Recognition of a response regulator domain by a helical minibinder

The target, a response regulatory domain-containing protein from Rhodospirillales: MATLLLIEDDLMVRATLRQILERAGHVVIEADHGGEGLSKLEQQHIDLMITDIIMPEKEGIETIIEARRRHPQLPIMAISGGGRTRNMDFLEVARQAGADSTMAKPLRAQQLVDEIDQLLRA

The starting 65-residue binder: DRQLFAILMALLRLIIRYARRIARRARDEDEDEGEEEEEEDREQLRFLMRLFRRIFRRYIREAAQ

Structure prediction before any mutation:
């Protein structure tokens, strides 16, 4: 049981992910861009942050950098959408920025839940 | 901060990879088949270069402190 910060600008994707995570027993705090996400990270207790790294304002990688600097121990999962090369290429950048795990869209519900549970145990 | 430098190096490797892919498609001359993928590669390259510029500015600013 954990409080998860979900940063995703696509309303339908965000709603789908929220439902998956809430059914798994987690509390979900939503944000639609990196700035909102960082503000919520400062306003309340967050056990794990999930962020899309490809967003219109290019805030995903920079959000990870800031979150890691302010919260060295916070588990961070990066998700990326689209293409075959996009997954591999951007995942390394996300790891260098401080992400502990990365997953590609489309996300499988059980895989997402399992990976989050692993990060929370670490 | 060595983290920003590592990020810049990863971005540079990606920029070079995408630039090489675009150059190879221009030489291979199958323009009809590669048109959609070439546009995707160009979009990715533009995104990577903008991100590189932002991270580089941050790196320089912090190094001057």
């Amino acid at each position: 049981m954990a409080t998860l910060l979900l940063i995703e600008d696509d309303l339908m994707v965000r709603a789908t992910l929220r439902q998956i995570l809430e059914r798994a027993g987690h509390v979900v705090i939503e944000a639609d861009h990196g700035g909102e996400g960082l503000s919520k990270l400062e306003q309340q207790h967050i056990d794990l942050m999930i962020t899309d790294i490809i967003m219109p304002e290019k805030e995903g990688i920079e959000t990870i950098i800031e979150a890691r600097r302010r919260h060295p121990q916070l588990p961070i999962m990066a998700i990326s959408g689209g293409g075959r090369t996009r997954n591999m290429d951007f995942l390394e950048v996300a790891r260098q920025a401080g992400a502990d795990s990365t997953m590609a869209k489309p996300l499988r519900a059980q895989q997402l839940v399992d990976e989050i549970d692993q990060l929370l145990r670490a | 901060d060595r983290q920003l430098f590592a990020i810049l190096m990863a971005l540079l490797r990606l920029i070079i990879r995408y630039a090489r892919r675009i150059a190879r498609r221009a030489r291979d001359e199958d323009e009809d088949e590669g048109e959609e993928e070439e546009e995707e590669d160009r979009e990715q390259l533009r995104f990577l270069m903008r991100l590189f510029r932002r991270i580089f500015r941050r790196y320089i600013r912090e190094a001057a402190q």

The target site combined a nonpolar patch (Ile54, Ile61, Ile65, Phe90, Val93 and Ala97) with charged residues such as Glu62, Glu66, Arg69 and Asp89. Two binder helices lay across it. All structures and binding effects described here were computed, and none was measured. Each variant was built from the best design so far, the incumbent, and compared with it.

The first variant combined Ile7→His and Arg58→Trp. Binder Ile7 had rested on target Ile65, Gln96 and Ala97, while Arg58 had formed a salt bridge with target Glu66. Predicted binding was sharply reduced. The variant could not be placed reliably on the target, so its contacts offered no explanation.

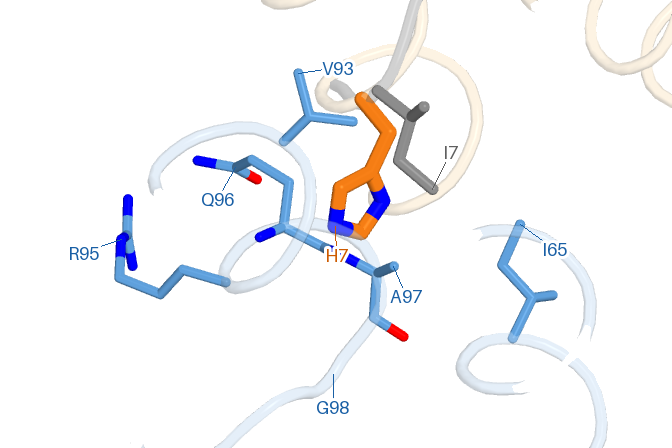
Ile7→His overlaid on the starting pose near target Ile65, Gln96 and Ala97, with the old side chain gray, the new one orange and target residues blue. These views use one predicted model apiece and draw its polar contacts as dashes; the description keeps to bonds found in a majority of the models.

Gln44→Asp and Phe47→Trp altered two helix 2 residues that touched target Phe90, with Phe47 also reaching Ile54. The pair was computed to be favorable and was carried forward. Both new residues kept those contacts, and Trp47 added a hydrogen bond to target Glu59. The indole, larger than a phenyl ring and able to donate a hydrogen bond, may have suited this border between nonpolar and acidic surface, though Asp44 could also have contributed.

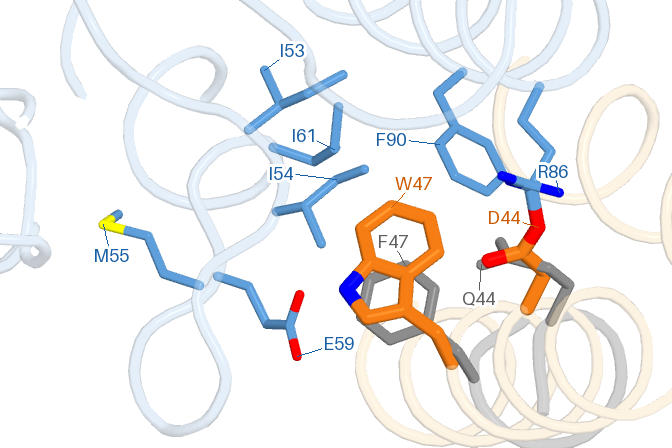
Phe47→Trp and Gln44→Asp with target Ile54, Glu59 and Phe90.

Ala10→Leu in helix 1 and Glu38→Leu in helix 2 replaced residues with no lasting target contact. Computed binding went up, and this variant became the incumbent. Leu10 reached target Glu92 and Val93, and binder Trp47 gained contact with target Ile61. Since Leu38 stayed out of the interface, the likelier cause was Leu10 covering surface that alanine was too short to reach.

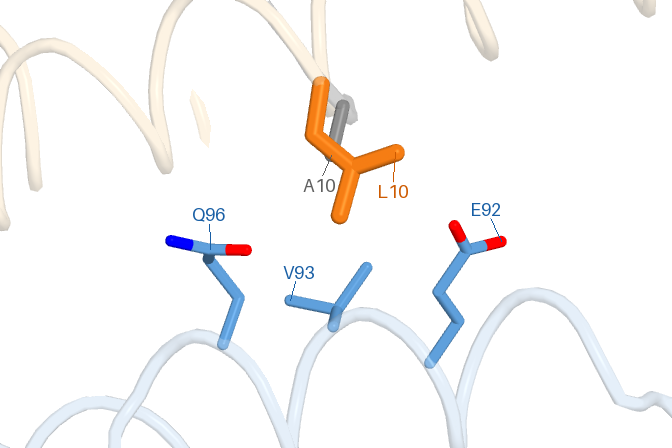
Ala10→Leu with target Glu92, Val93 and Gln96.

Ile7→Val shortened the side chain lying on target Ile65, Gln96 and Ala97, while Leu48→Phe enlarged one against target Phe90. Predicted binding was improved, and both mutations were kept. Val7 gave up Ile65, Phe48 stayed on Phe90, and binder Trp47 lost its hydrogen bond to target Glu59, which therefore seemed dispensable. Packing between aromatic rings could explain the gain, but neither mutation was tested alone.

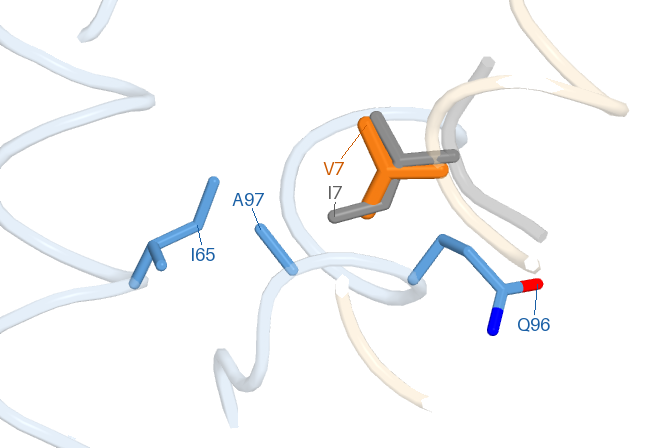
Ile7→Val with target Ile65, Gln96 and Ala97.

Leu10→Asn and Leu51→Asp changed the leucine spanning target Glu92, Val93 and Gln96 and the helix 2 leucine on target Ile61. The combination was predicted to be strongly deleterious. Asn10 retained only Gln96, to which it hydrogen-bonded, and Asp51 merely grazed target Glu59 and Ile61. Polar groups probably paid to shed water here without replacing the lost nonpolar packing.

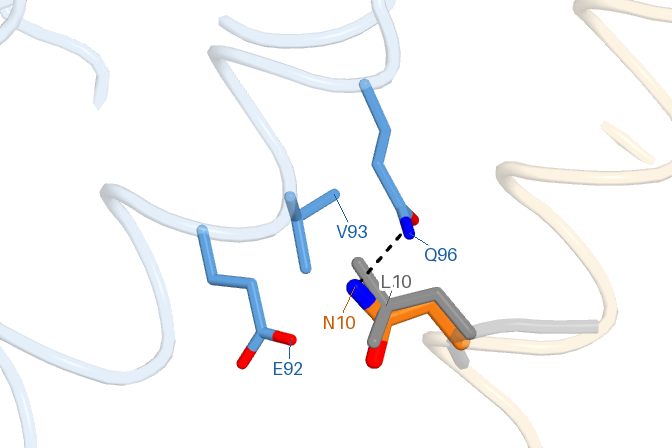
Leu10→Asn with target Glu92, Val93 and Gln96.

In Ala6→Leu with Phe48→Arg, the original residues touched target Gln96 and Phe90, respectively. Computed binding went down steeply. Both replacements kept their partners, but binder Asp44 lost target Phe90 and Trp47 lost target Ile61. A charged, flexible arginine may have unsettled the aromatic cluster, although an effect of Leu6 could not be excluded.

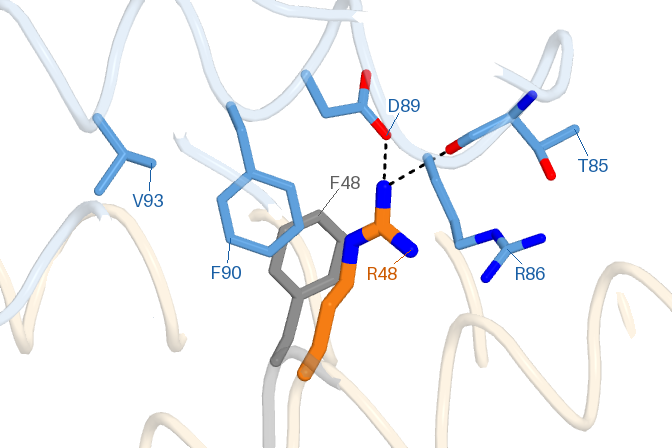
Phe48→Arg with target Asp89, Phe90 and Val93.

Leu51→Glu and Arg54→Glu changed the residue on target Ile61 and the arginine paired with target Glu62. The result was computed to be unfavorable. Glu51 still touched Ile61, but Glu54 hardly met target Glu62 and the salt bridge was gone. Added negative charge was probably a poor match for this acidic stretch of the target.

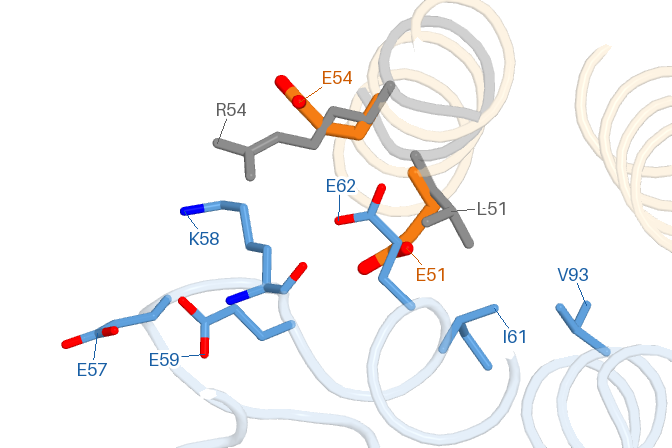
Leu51→Glu and Arg54→Glu with target Glu59, Ile61 and Glu62.

Leu51→Ala trimmed the side chain on target Ile61, and Arg58→Trp replaced the arginine that paired with target Glu66 but lay near the like charge of Arg69. Predicted binding was essentially unchanged, and the incumbent stayed. Ala51 made no regular contact, whereas Trp58 settled on target Glu62 and Ile65. New packing may have offset the losses, or both changes may have been mild. The tolerance of Trp58 here also cast suspicion on His7 in the first variant.

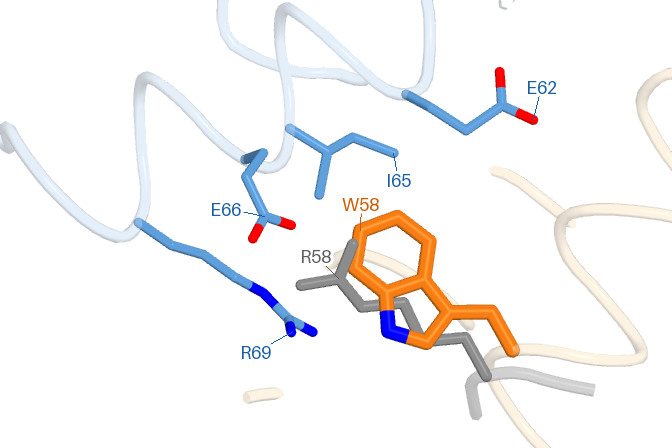
Arg58→Trp with target Glu62, Ile65, Glu66 and Arg69.

Leu11→Met altered the helix 1 contact with target Val93, and Arg54→His the partner of target Glu62. For this pair, predicted binding was reduced. Met11 remained on Val93, while His54 only brushed target Glu62. Histidine, shorter and mostly uncharged, was presumably unable to stand in for arginine.

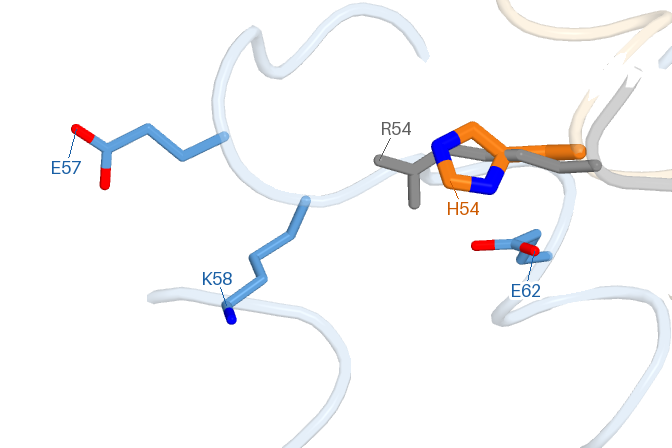
Arg54→His with target Glu57, Lys58 and Glu62.

Leu4→Ile and Leu51→Met exchanged nonpolar residues, the former lying against target Ile65 and Arg69 and the latter against Ile61. Computed binding fell. Met51 preserved its contact, but Ile4 no longer reached Arg69. Isoleucine branches closer to the backbone than leucine, which may have cost reach, and the flexibility of methionine may have added a penalty.

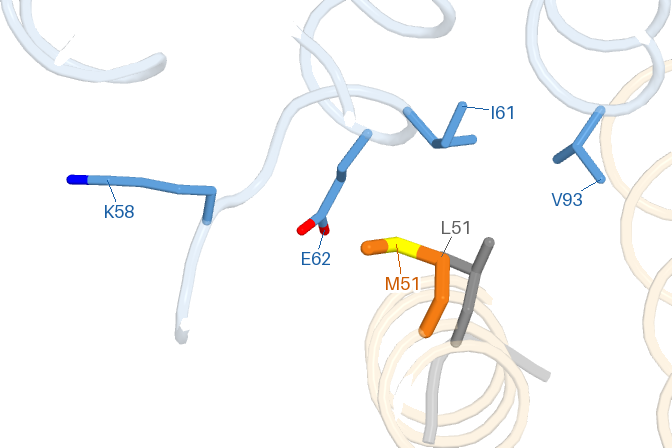
Leu51→Met with target Lys58, Ile61, Glu62 and Val93.

Leu11→Phe and Leu14→Met changed helix 1 residues touching target Val93 and Asp89, respectively. They were computed to be highly unfavorable. Both contacts persisted, and Met14 even added target Glu92, so the contacts did not explain the drop. Crowding by the ring at position 11 was one possibility.

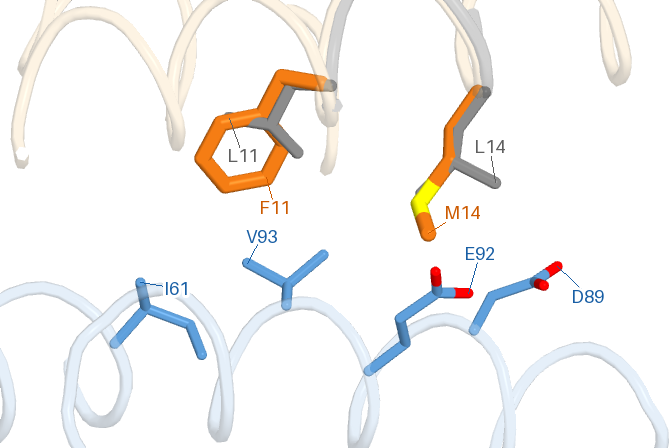
Leu11→Phe and Leu14→Met with target Ile61, Asp89, Glu92 and Val93.

Glu40→Ala and Glu62→Val removed two binder acids, one just within reach of target Arg84 and the other salt-bridged to target Arg69. The change was predicted to be roughly neutral and was not adopted. Neither new residue held a target contact. These peripheral interactions apparently contributed little, as is common for charges exposed to water.

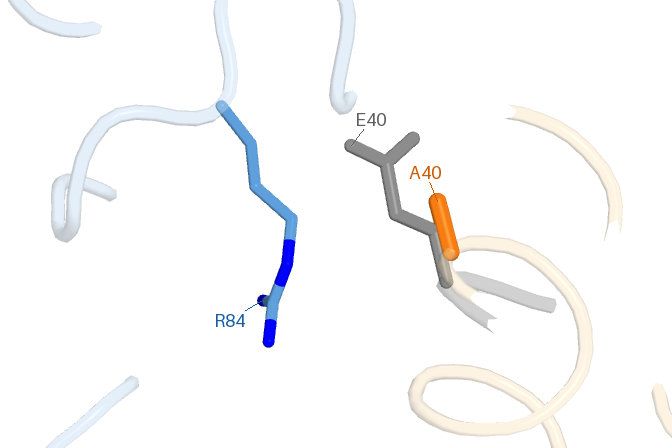
Glu40→Ala with target Arg84.

Leu4→Ile, at the contact with target Ile65 and Arg69, was next paired with Arg21→Glu, at a helix 1 position without a stable partner. Predicted binding was reduced. Ile4 only skimmed both target residues, and Glu21 found no partner. A second decline with Ile4 suggested that leucine fitted better, though the charge reversal may also have mattered.

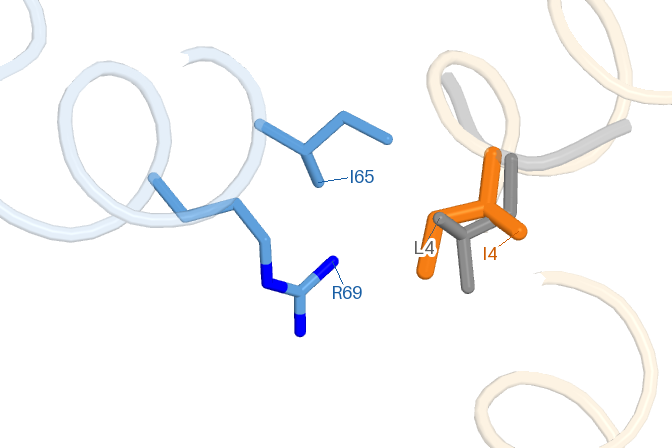
Leu4→Ile with target Ile65 and Arg69.

Asp41→Trp changed a binder residue outside the interface, and Arg54→Tyr the one bridging to target Glu62. The pair was predicted to be deleterious. Trp41 stayed clear of the target, and Tyr54 lay against target Glu62 without an ionic bond. Together with the glutamate and histidine variants, this pointed to a preference for positive charge at position 54.

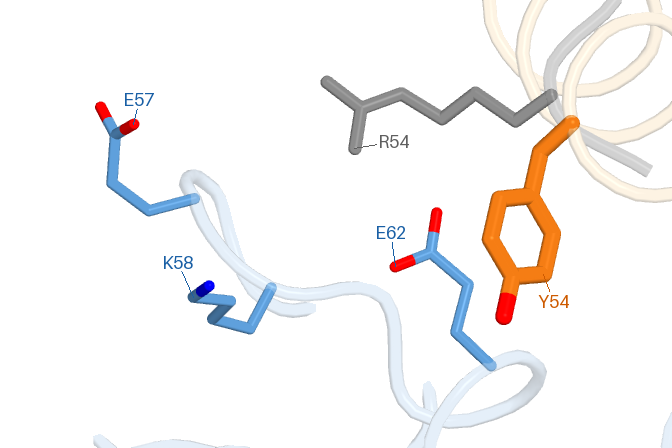
Arg54→Tyr with target Glu57, Lys58 and Glu62.

Leu10→His replaced the side chain across target Glu92, Val93 and Gln96, and Arg21→Tyr one with no regular contact. Computed binding went down. His10 touched the same residues and Tyr21 reached target Arg86, but binder Ala6 lost target Gln96. Like asparagine, histidine was probably too polar for the surface around Val93.

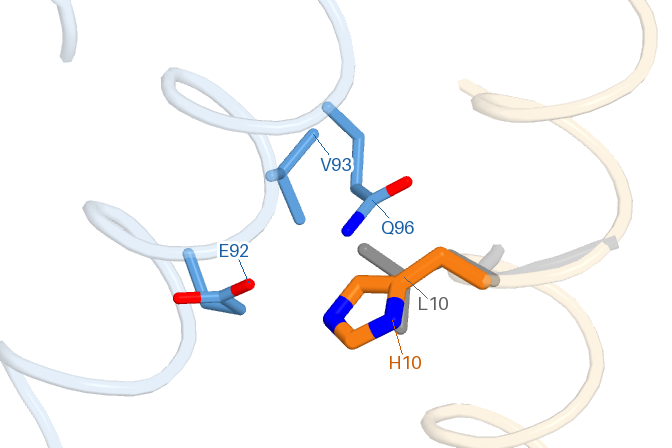
Leu10→His with target Glu92, Val93 and Gln96.

Asp44→Trp and Phe48→Tyr enlarged two residues resting on target Phe90. This was computed to be unfavorable. Both kept that contact and Trp44 extended to target Ile54 and Asn87, but binder Trp47 lost target Ile61. The extra bulk may have displaced Trp47, or the tyrosine hydroxyl may have been poorly accommodated.

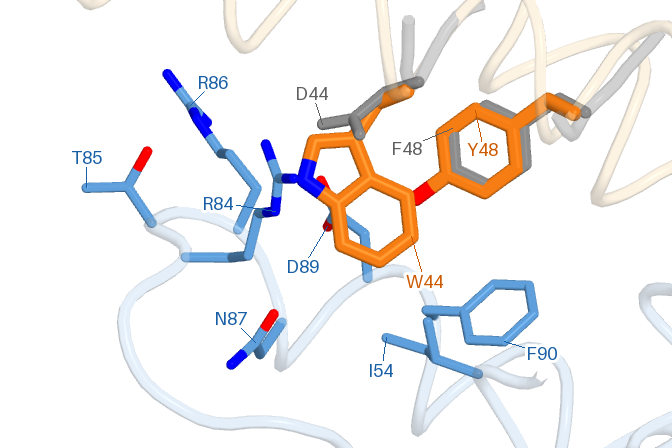
Asp44→Trp and Phe48→Tyr with target Ile54, Asn87 and Phe90.

Arg21→Asp altered a residue without a lasting partner, and Leu51→Tyr the one on target Ile61. Predicted binding was greatly reduced. Asp21 remained unengaged, while Tyr51 touched target Lys58 as well as Ile61. Tyrosine may have been too large for this position, and aspartate may have weakened helix 1.

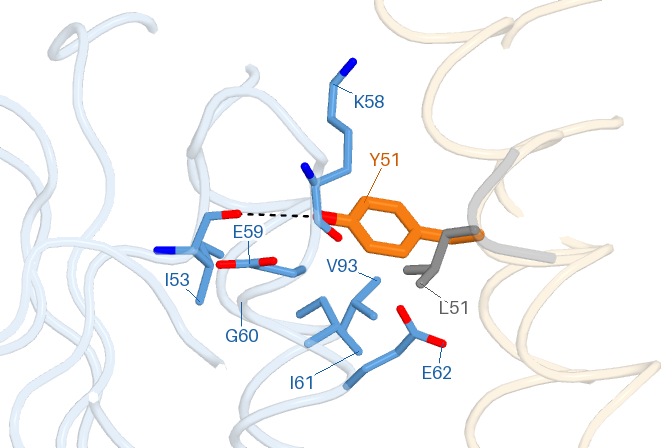
Leu51→Tyr with target Lys58, Ile61 and Glu62.

The best design overall carried Ile7→Val, Ala10→Leu, Glu38→Leu, Gln44→Asp, Phe47→Trp and Leu48→Phe. Its predicted binding was much improved over the start, and its interface was modelled with confidence.

Its sequence was: DRQLFAVLMLLLRLIIRYARRIARRARDEDEDEGEEELEEDREDLRWFMRLFRRIFRRYIREAAQ

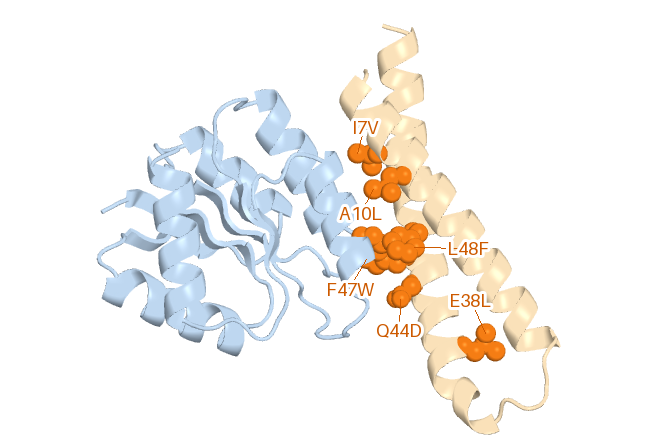
The final complex, with the target pale blue, the binder pale orange and side chains that differ from the start as orange spheres.

Although the mutations always came in pairs, the predictions favored a consistent pattern of closely fitted nonpolar side chains. On binder helix 1, this meant Leu4 against target Ile65 and Arg69, Val7 against Gln96 and Ala97, and Leu10 and Leu11 over Val93. On helix 2, it meant Trp47 and Phe48 around target Phe90, with the small Asp44 alongside and Leu51 on target Ile61. Among the charges, binder Arg54 opposite target Glu62 appeared worth keeping, whereas binder Glu40, Arg58 and Glu62 seemed replaceable. Binder Leu14, Arg17 and Tyr18 met target Asp89 throughout the retained designs, though the need for the latter two was untested. The predictions argued against polar or charged residues at binder positions 7, 10, 48 and 51, and against extra bulk at 11, 44 and 51, even where it added contacts.